Minibinder variants against ribosomal protein bL25

This site on large ribosomal subunit protein bL25, from Bacillota, posed a problem of mixed chemistry. A helix rich in charged side chains lay beside strands and loops bearing hydrophobic, polar and charged groups, and a binder had to cover them while compensating for the water it displaced. The variants of a 94-residue minibinder described here were never tested at the bench: all structures and effects on binding were computed.

Target sequence: MADAKLKAEVRQEIGKNHVKHLRDNNFIPAVIYGRSEETKNIKVEERDFHKMLRTHGSSALIDLEIAGETVPVIIKEMQNDPVKGNLIHVDFQKLRMDELVKMTLPITIVGREKVDTPSTILVQQLDEIEIECLPKDIPQSVVADVSNIDLNTPFFVEDLEIYKNEDITIFRDPKDAIAILTEPTRQQESEEDTEETPEVEVIGEKEDTEE

Starting binder sequence: GYYVKVYEFDIPVKGQEKPVEVLITIYHDPETGLSILGVKVFDAPEENREILEEVYEEVLKDFGVEPKDVHKLSLEQAERLAEELKRRFKEALN

Folding the sequences together gives this model.
């Protein structure tokens, strides 16, 4: 059983106009699909969905309750309105608890503020990582704590806490660098350090967000 | 995958028993470095909704962000916008 729980209802409202009406009533249209099963059209309450996201993140294993039955899922895709930015559709992938699942997780850098100075910058070389594990072993987050990084030693894939977990397969060379602390070329004074990559923590497939 | 940050808050309004409920959500894509900002106001009276829409447009303009560009924000921009929207929404209905 997952800590994240979400109620869903099977929906009959199909088609553009009917789906718009769902959204006006504060539902998010969604689908559940599995590798060998037919797609189900469902809806979830918008407040409940975002409460779940706030509490558990977008990468959590979710117990989706439909018609009194519980279905383990992950969020496969979220679609946003191209004009307003609101969430308009969610794809859930049904999981089999005894089968491995492949997923790509973002790598979140923490501790950057402790090592960024006027004379050094932290450069993130790898922003996501592909893993495979059983649903029960899905990590909540992938964190690279760079608080103690130095100029001569990158933060490697093997330095991740999830690397120690034998139940998780990581599809990346353990010696690939995630982050490097470097000194920019010295210039005539009055220069700005302008590079700042957003720190991120994500579960789900990477998608182009523009339509 | 997306990093998701959710700002959910209620705004009490004088003369109304039910507060206005607001949801501001940031969806950040670490591969592209771009963020999407979404704003939802739940079941508010039309008067309140119109005020918040005006504030939303004013805040975007103050940040130099066109409405069509709320899909192309840096994470820092999106967070600053979300915080300012929260502040201005509360101020506008109080």
């Amino acid at each position: 059983m997952a800590d994240a729980k979400l109620k869903a209802e099977v929906r009959q409202e199909i088609g553009k106009n009917h789906v718009k009406h769902l959204r006006d009533n504060n539902f998010i249209p969604a689908v559940i699909y599995g590798r060998s099963e037919e797609t189900k059209n469902i809806k979830v309450e918008e407040r409940d969905f975002h409460k779940m996201l706030r509490t558990h993140g977008s990468s959590a294993l979710i117990d989706l309750e439909i018609a009194g039955e519980t279905v383990p899922v992950i969020i496969k895709e979220m679609q946003n309105d191209p004009v307003k930015g609101n969430l308009i559709h969610v794809d859930f992938q049904k999981l089999r608890m005894d089968e491995l699942v492949k997923m790509t997780l973002p790598i979140t850098i923490v501790g950057r503020e402790k090592v960024d100075t006027p004379s050094t910058i932290l450069v993130q070389q790898l922003d996501e990582i592909e893993i495979e594990c059983l649903p029960k072993d899905i990590p909540q987050s992938v964190v690279a704590d760079v608080s103690n990084i130095d100029l001569n030693t990158p933060f490697f894939v093997e330095d991740l806490e999830i690397y120690k977990n034998e139940d998780i397969t990581i599809f990346r060379d353990p010696k690939d660098a995630i982050a490097i602390l470097t000194e920019p070329t010295r210039q005539q004074e009055s220069e700005e350090d302008t590079e700042e990559t957003p720190e991120v923590e994500v579960i789900g497939e990477k998608e182009d967000t523009e339509e | 995958g997306y990093y998701v940050k959710v700002y959910e808050f209620d705004i009490p309004v004088k003369g109304q028993e039910k507060p206005v409920e607001v949801l501001i959500t940031i969806y950040h894509d670490p591969e592209t470095g771009l963020s999407i900002l979404g704003v939802k106001v739940f079941d508010a009276p039309e008067e309140n909704r119109e005020i918040l829409e005006e504030v939303y447009e004013e805040v975007l303009k103050d940040f130099g962000v066109e409405p069509k560009d709320v899909h192309k924000l840096s994470l820092e921009q999106a967070e600053r916008l979300a915080e300012e929207l929260k502040r201005r929404f509360k101020e506008a209905l109080n």

Each candidate added one mutation to the working design, meaning the best design so far, and was compared with it. All mutations were in the binder.

1. T25→Y replaced a threonine on binder strand 2 that rested against target H50. Predicted binding was greatly reduced. The candidate could not be placed reliably on the target, perhaps because a tyrosine ring needed more room than this position offered. T25 was retained.

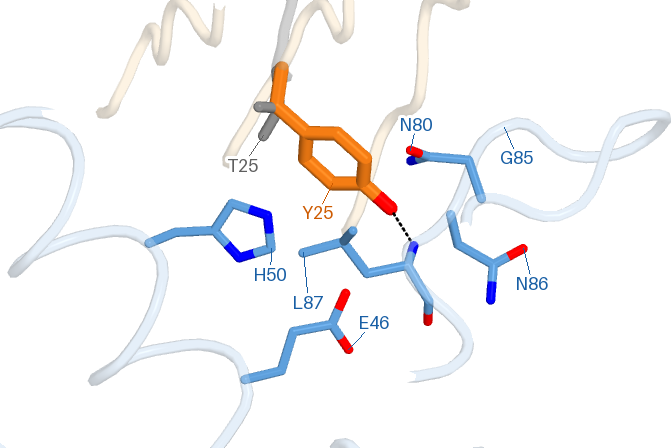
T25→Y is shown with the old side chain in gray, the new one in orange, and target residues including H50, N80 and L87 in blue. Each close-up shows one of several predicted models, with close polar atoms joined by dashes; only those that persist from model to model count as bonds in the text.

2. Y27→F removed the hydroxyl from a strand 2 tyrosine that hydrogen-bonded to target H50 and lay against target M78, N80 and L87. Predicted binding was essentially unchanged, and Y27 stayed. Phenylalanine lost the hydrogen bond but preserved the packing, while binder V6 reached target L53 and binder E8 gained a salt bridge to target K51. The ring probably mattered more than its hydroxyl.

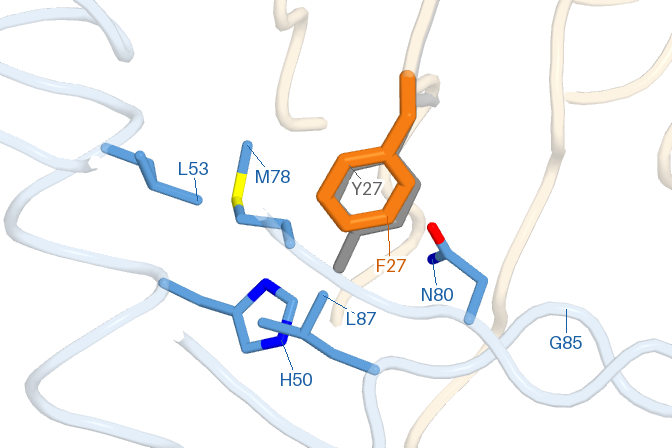
Y27→F is shown with target H50, M78, N80 and L87.

3. Y2→E put an acid in place of a loop tyrosine that contacted target M78 and made a backbone hydrogen bond to target S58. The mutation sharply reduced predicted binding and was dropped. No dependable bound arrangement emerged, suggesting that a carboxylate was a poor substitute for an aromatic ring beside methionine.

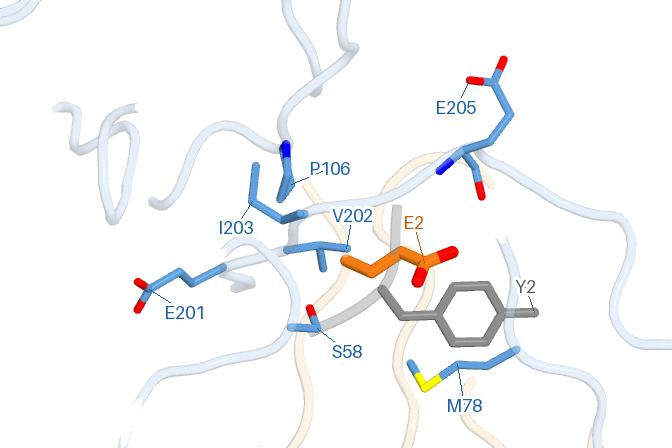
Y2→E is overlaid on the earlier design's pose, with target S58, M78 and P106.

4. Y3→N exchanged a strand 1 tyrosine with no consistent target contact for a small amide. Predicted binding improved, and N3 entered the working design. The asparagine only grazed target P106, and binder Y27 lost contact with target M78, so the contacts did not explain the gain.

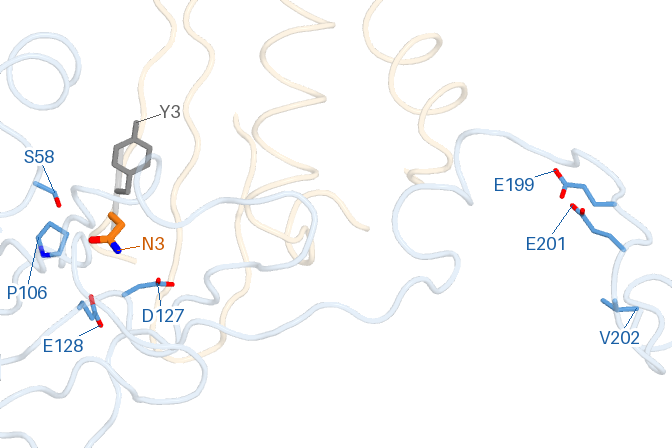
Y3→N is shown near target S58, P106, D127 and E128.

5. L23→G removed a strand 2 side chain that leaned on target H50. A large reduction in predicted binding followed, and L23 was kept. The binder's position on the target became uncertain. Glycine presumably left a gap against the helix, and its flexibility may also have weakened the strand.

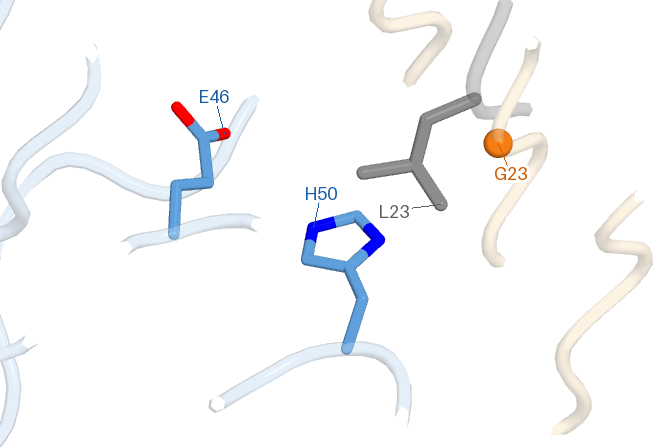
L23→G is shown with target E46 and H50.

6. E31→R reversed the charge of a loop residue that lightly brushed target E128. This improved predicted binding and was carried forward. Arginine lay against E128 and formed a salt bridge with it, although binder H71 lost its packing against target P82 and a hydrogen bond to the backbone of target D81. Turning repulsion between acids into attraction likely outweighed those losses.

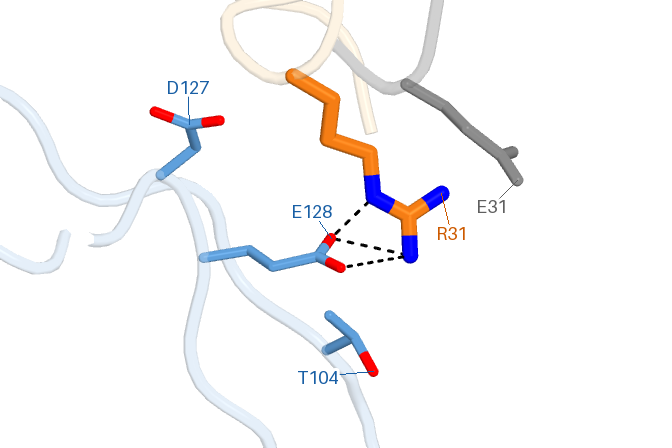
E31→R is shown beside target T104, D127 and E128.

7. L37→A shortened a strand 3 leucine in marginal contact with target K84 and G85. Predicted binding was reduced, so the leucine stayed. Alanine made the same faint contacts, and binder Y27 regained target M78. The interface offered no clear explanation, though leucine may have supported the binder's own fold.

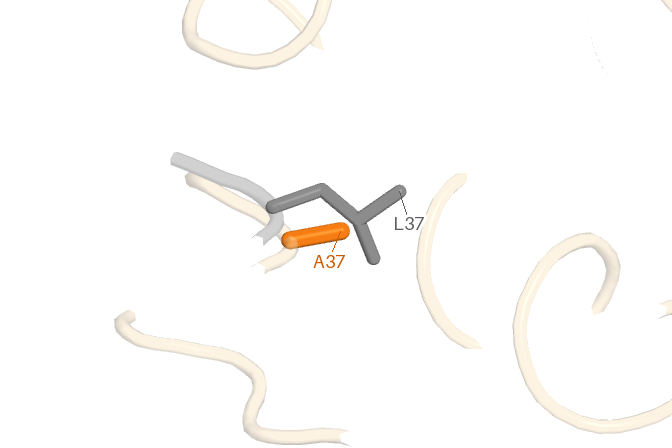
L37→A is shown with no target residue close enough to draw.

8. L23→F placed an aromatic ring on strand 2, where leucine had touched target H50. Predicted binding was greatly improved, and F23 joined the working design. Phenylalanine contacted target R47, H50 and K51, and the binder shifted. Binder V4 gained target G57 and S58, and binder V6 gained target L53, while target H50 lost its packing with binder T25 and its hydrogen bond to binder Y27. The broad ring probably covered the histidine and the hydrocarbon stems of the basic residues more fully, consistent with the cost of glycine here.

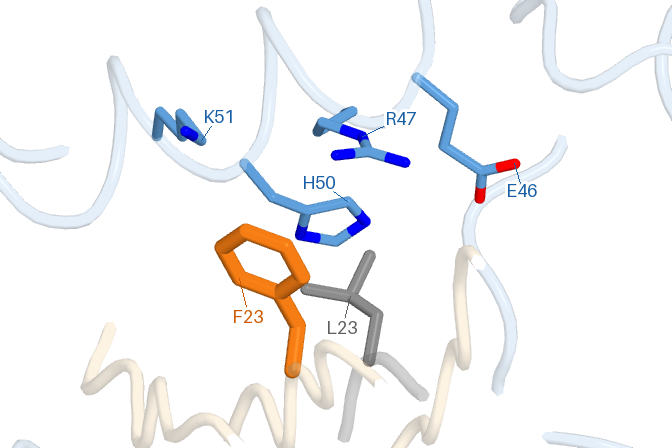
L23→F is shown with target E46, R47, H50 and K51.

9. N3→S shortened the strand 1 asparagine, which by then sat against target P106. The mutation left predicted binding about the same, and N3 remained. Serine also contacted P106. Since both small polar residues served, the earlier gain may have come from removing tyrosine rather than from anything particular to the amide.

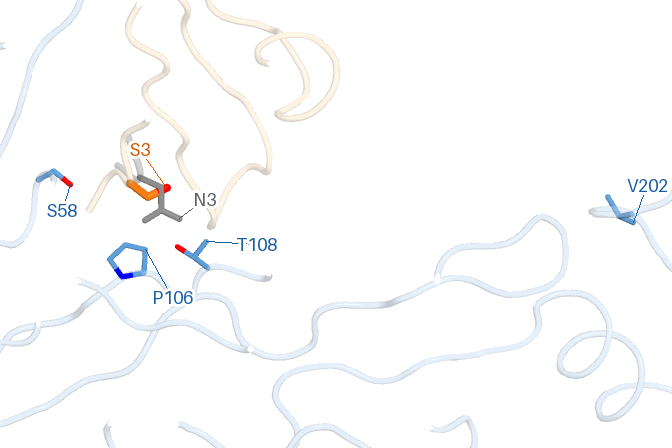
N3→S is shown near target S58, P106 and T108.

10. V4→Y enlarged a strand 1 valine nestled against target L53, G57 and S58. Predicted binding was strongly reduced, and valine was retained. Tyrosine touched target L53, S58 and M78, but the binder moved. Hydrogen bonds from binder Y2 to target S58 and from binder T25 to target H50 disappeared, as did the contact between binder P30 and target P106. The ring was probably too bulky to fit without displacing its neighbors.

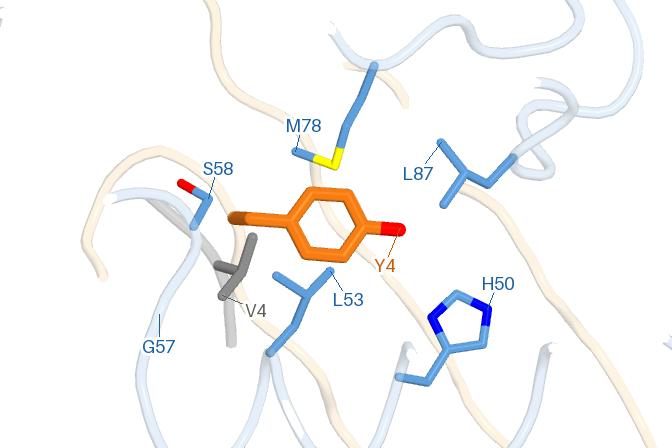
V4→Y is shown among target L53, G57, S58 and M78.

11. D10→E lengthened a strand 1 acid that had no lasting contact with the target. There was no appreciable change in predicted binding, and D10 stayed. Glutamate likewise found no partner. The binder shifted, separating its P30 from target P106 and its R31 from target E128, and the contacts did not reveal why this cost so little.

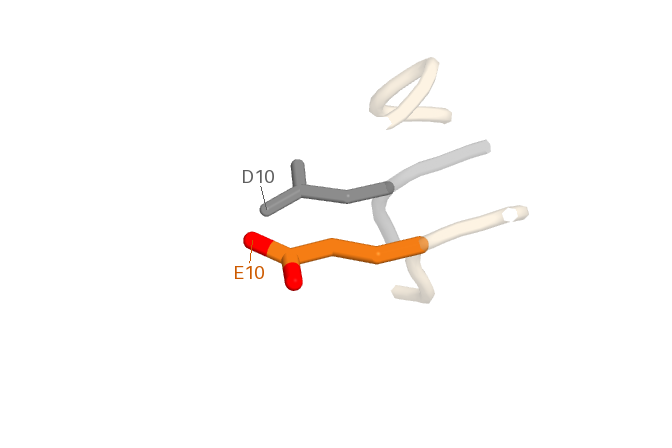
D10→E is shown with no target residue within drawing range.

12. K5→T replaced a strand 1 lysine that did not steadily engage the target. Predicted binding was effectively unchanged, so K5 was kept. Threonine also stayed out of the interface, although binder T25 again packed against target H50. The charge at position 5 appeared to contribute little.

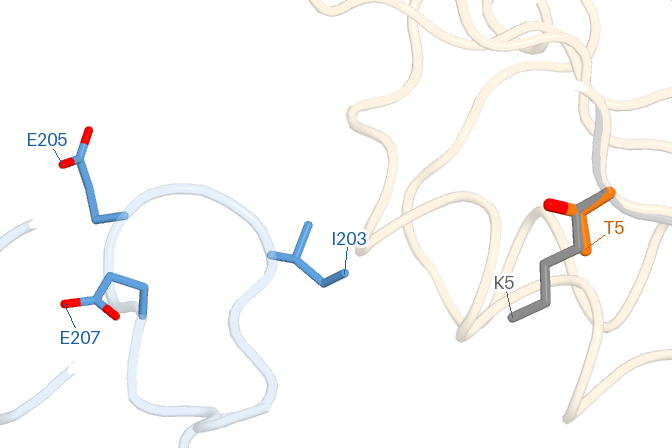
K5→T is shown with target I203, E205 and E207.

13. L75→Y substituted a ring for a leucine on binder helix 2 that lacked any regular target contact. Predicted binding held about level, and the mutation was not adopted. Tyrosine made no steady contact either, and binder P30 lost target P106. The position probably lay too far outside the interface to matter much.

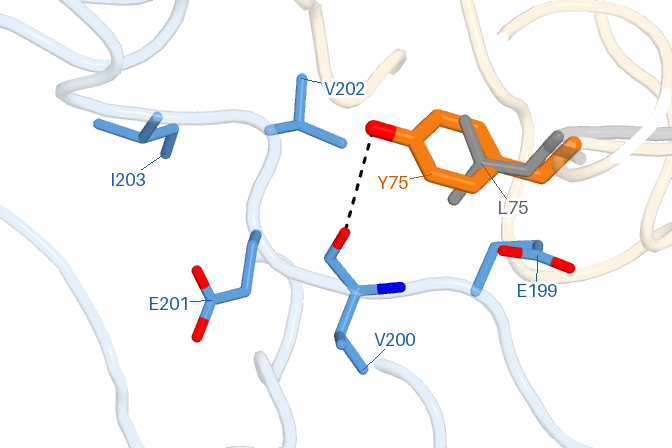
L75→Y is shown with the target stretch from E199 to I203.

14. F42→E introduced an acid on strand 3, where phenylalanine had covered target N26, E46 and R47. Predicted binding was reduced by a wide margin, and F42 stayed. The candidate had no trustworthy placement on the target. Loss of the aromatic surface, possibly compounded by repulsion from target E46, was the likely cause.

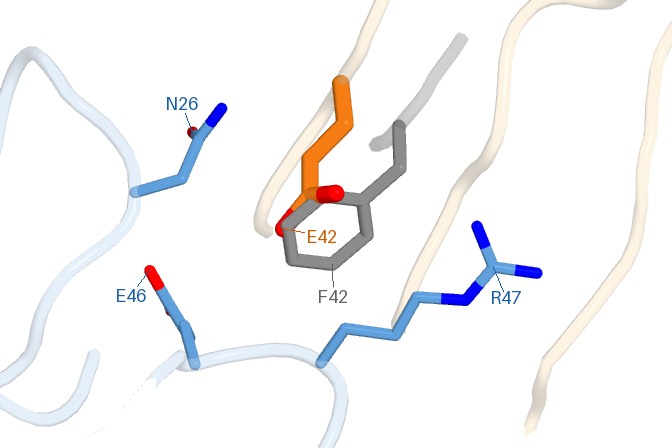
F42→E is shown beside target N26, E46 and R47.

15. K40→N neutralized a strand 3 lysine that lay along target E46 and formed a salt bridge with it. Predicted binding came out roughly unchanged, and K40 was retained. Asparagine contacted target E46 and H50 and hydrogen-bonded to both, which plausibly compensated for the lost charge pair.

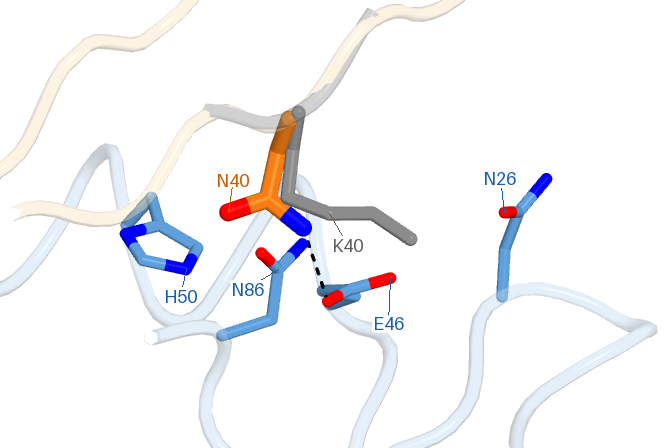
K40→N is shown with target N26, E46, H50 and N86.

The best design overall was candidate 8, carrying Y3→N, E31→R and L23→F. Its predicted binding was greatly improved over the start, and its interface was modelled with confidence.

Final binder sequence: GYNVKVYEFDIPVKGQEKPVEVFITIYHDPRTGLSILGVKVFDAPEENREILEEVYEEVLKDFGVEPKDVHKLSLEQAERLAEELKRRFKEALN

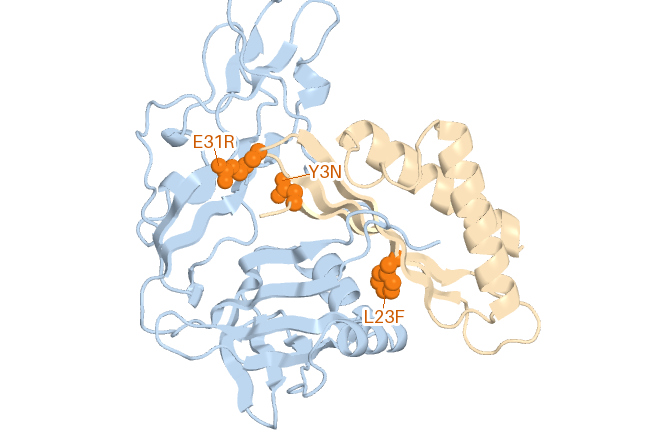
The final complex is shown with the target in pale blue, the binder in pale orange, and side chains that differ from the start as orange spheres.

For this target, the predictions favored a binder sheet with aromatic and compact side chains in specific places. Rings suited binder position 23 against target R47, H50 and K51, position 42 against target N26, E46 and R47, and loop position 2 against target M78. Either tyrosine or phenylalanine served at binder position 27, over target M78, N80 and L87. Compact residues were preferred at binder V4, beside target L53, G57 and S58, and at binder T25, beside target H50. A small polar residue suited binder position 3.

Around this core, the predictions favored complementary charge, most clearly binder R31 opposite target E128. Binder position 40 could meet target E46 through either a salt bridge or hydrogen bonding. Binder E8, E21 and D43 paired with basic residues of the target helix in the final model, though they were never varied. The changes to avoid, judged by predicted binding, were tyrosine at binder positions 4 and 25, glutamate at 2 and 42, glycine at 23 and, less severely, alanine at 37.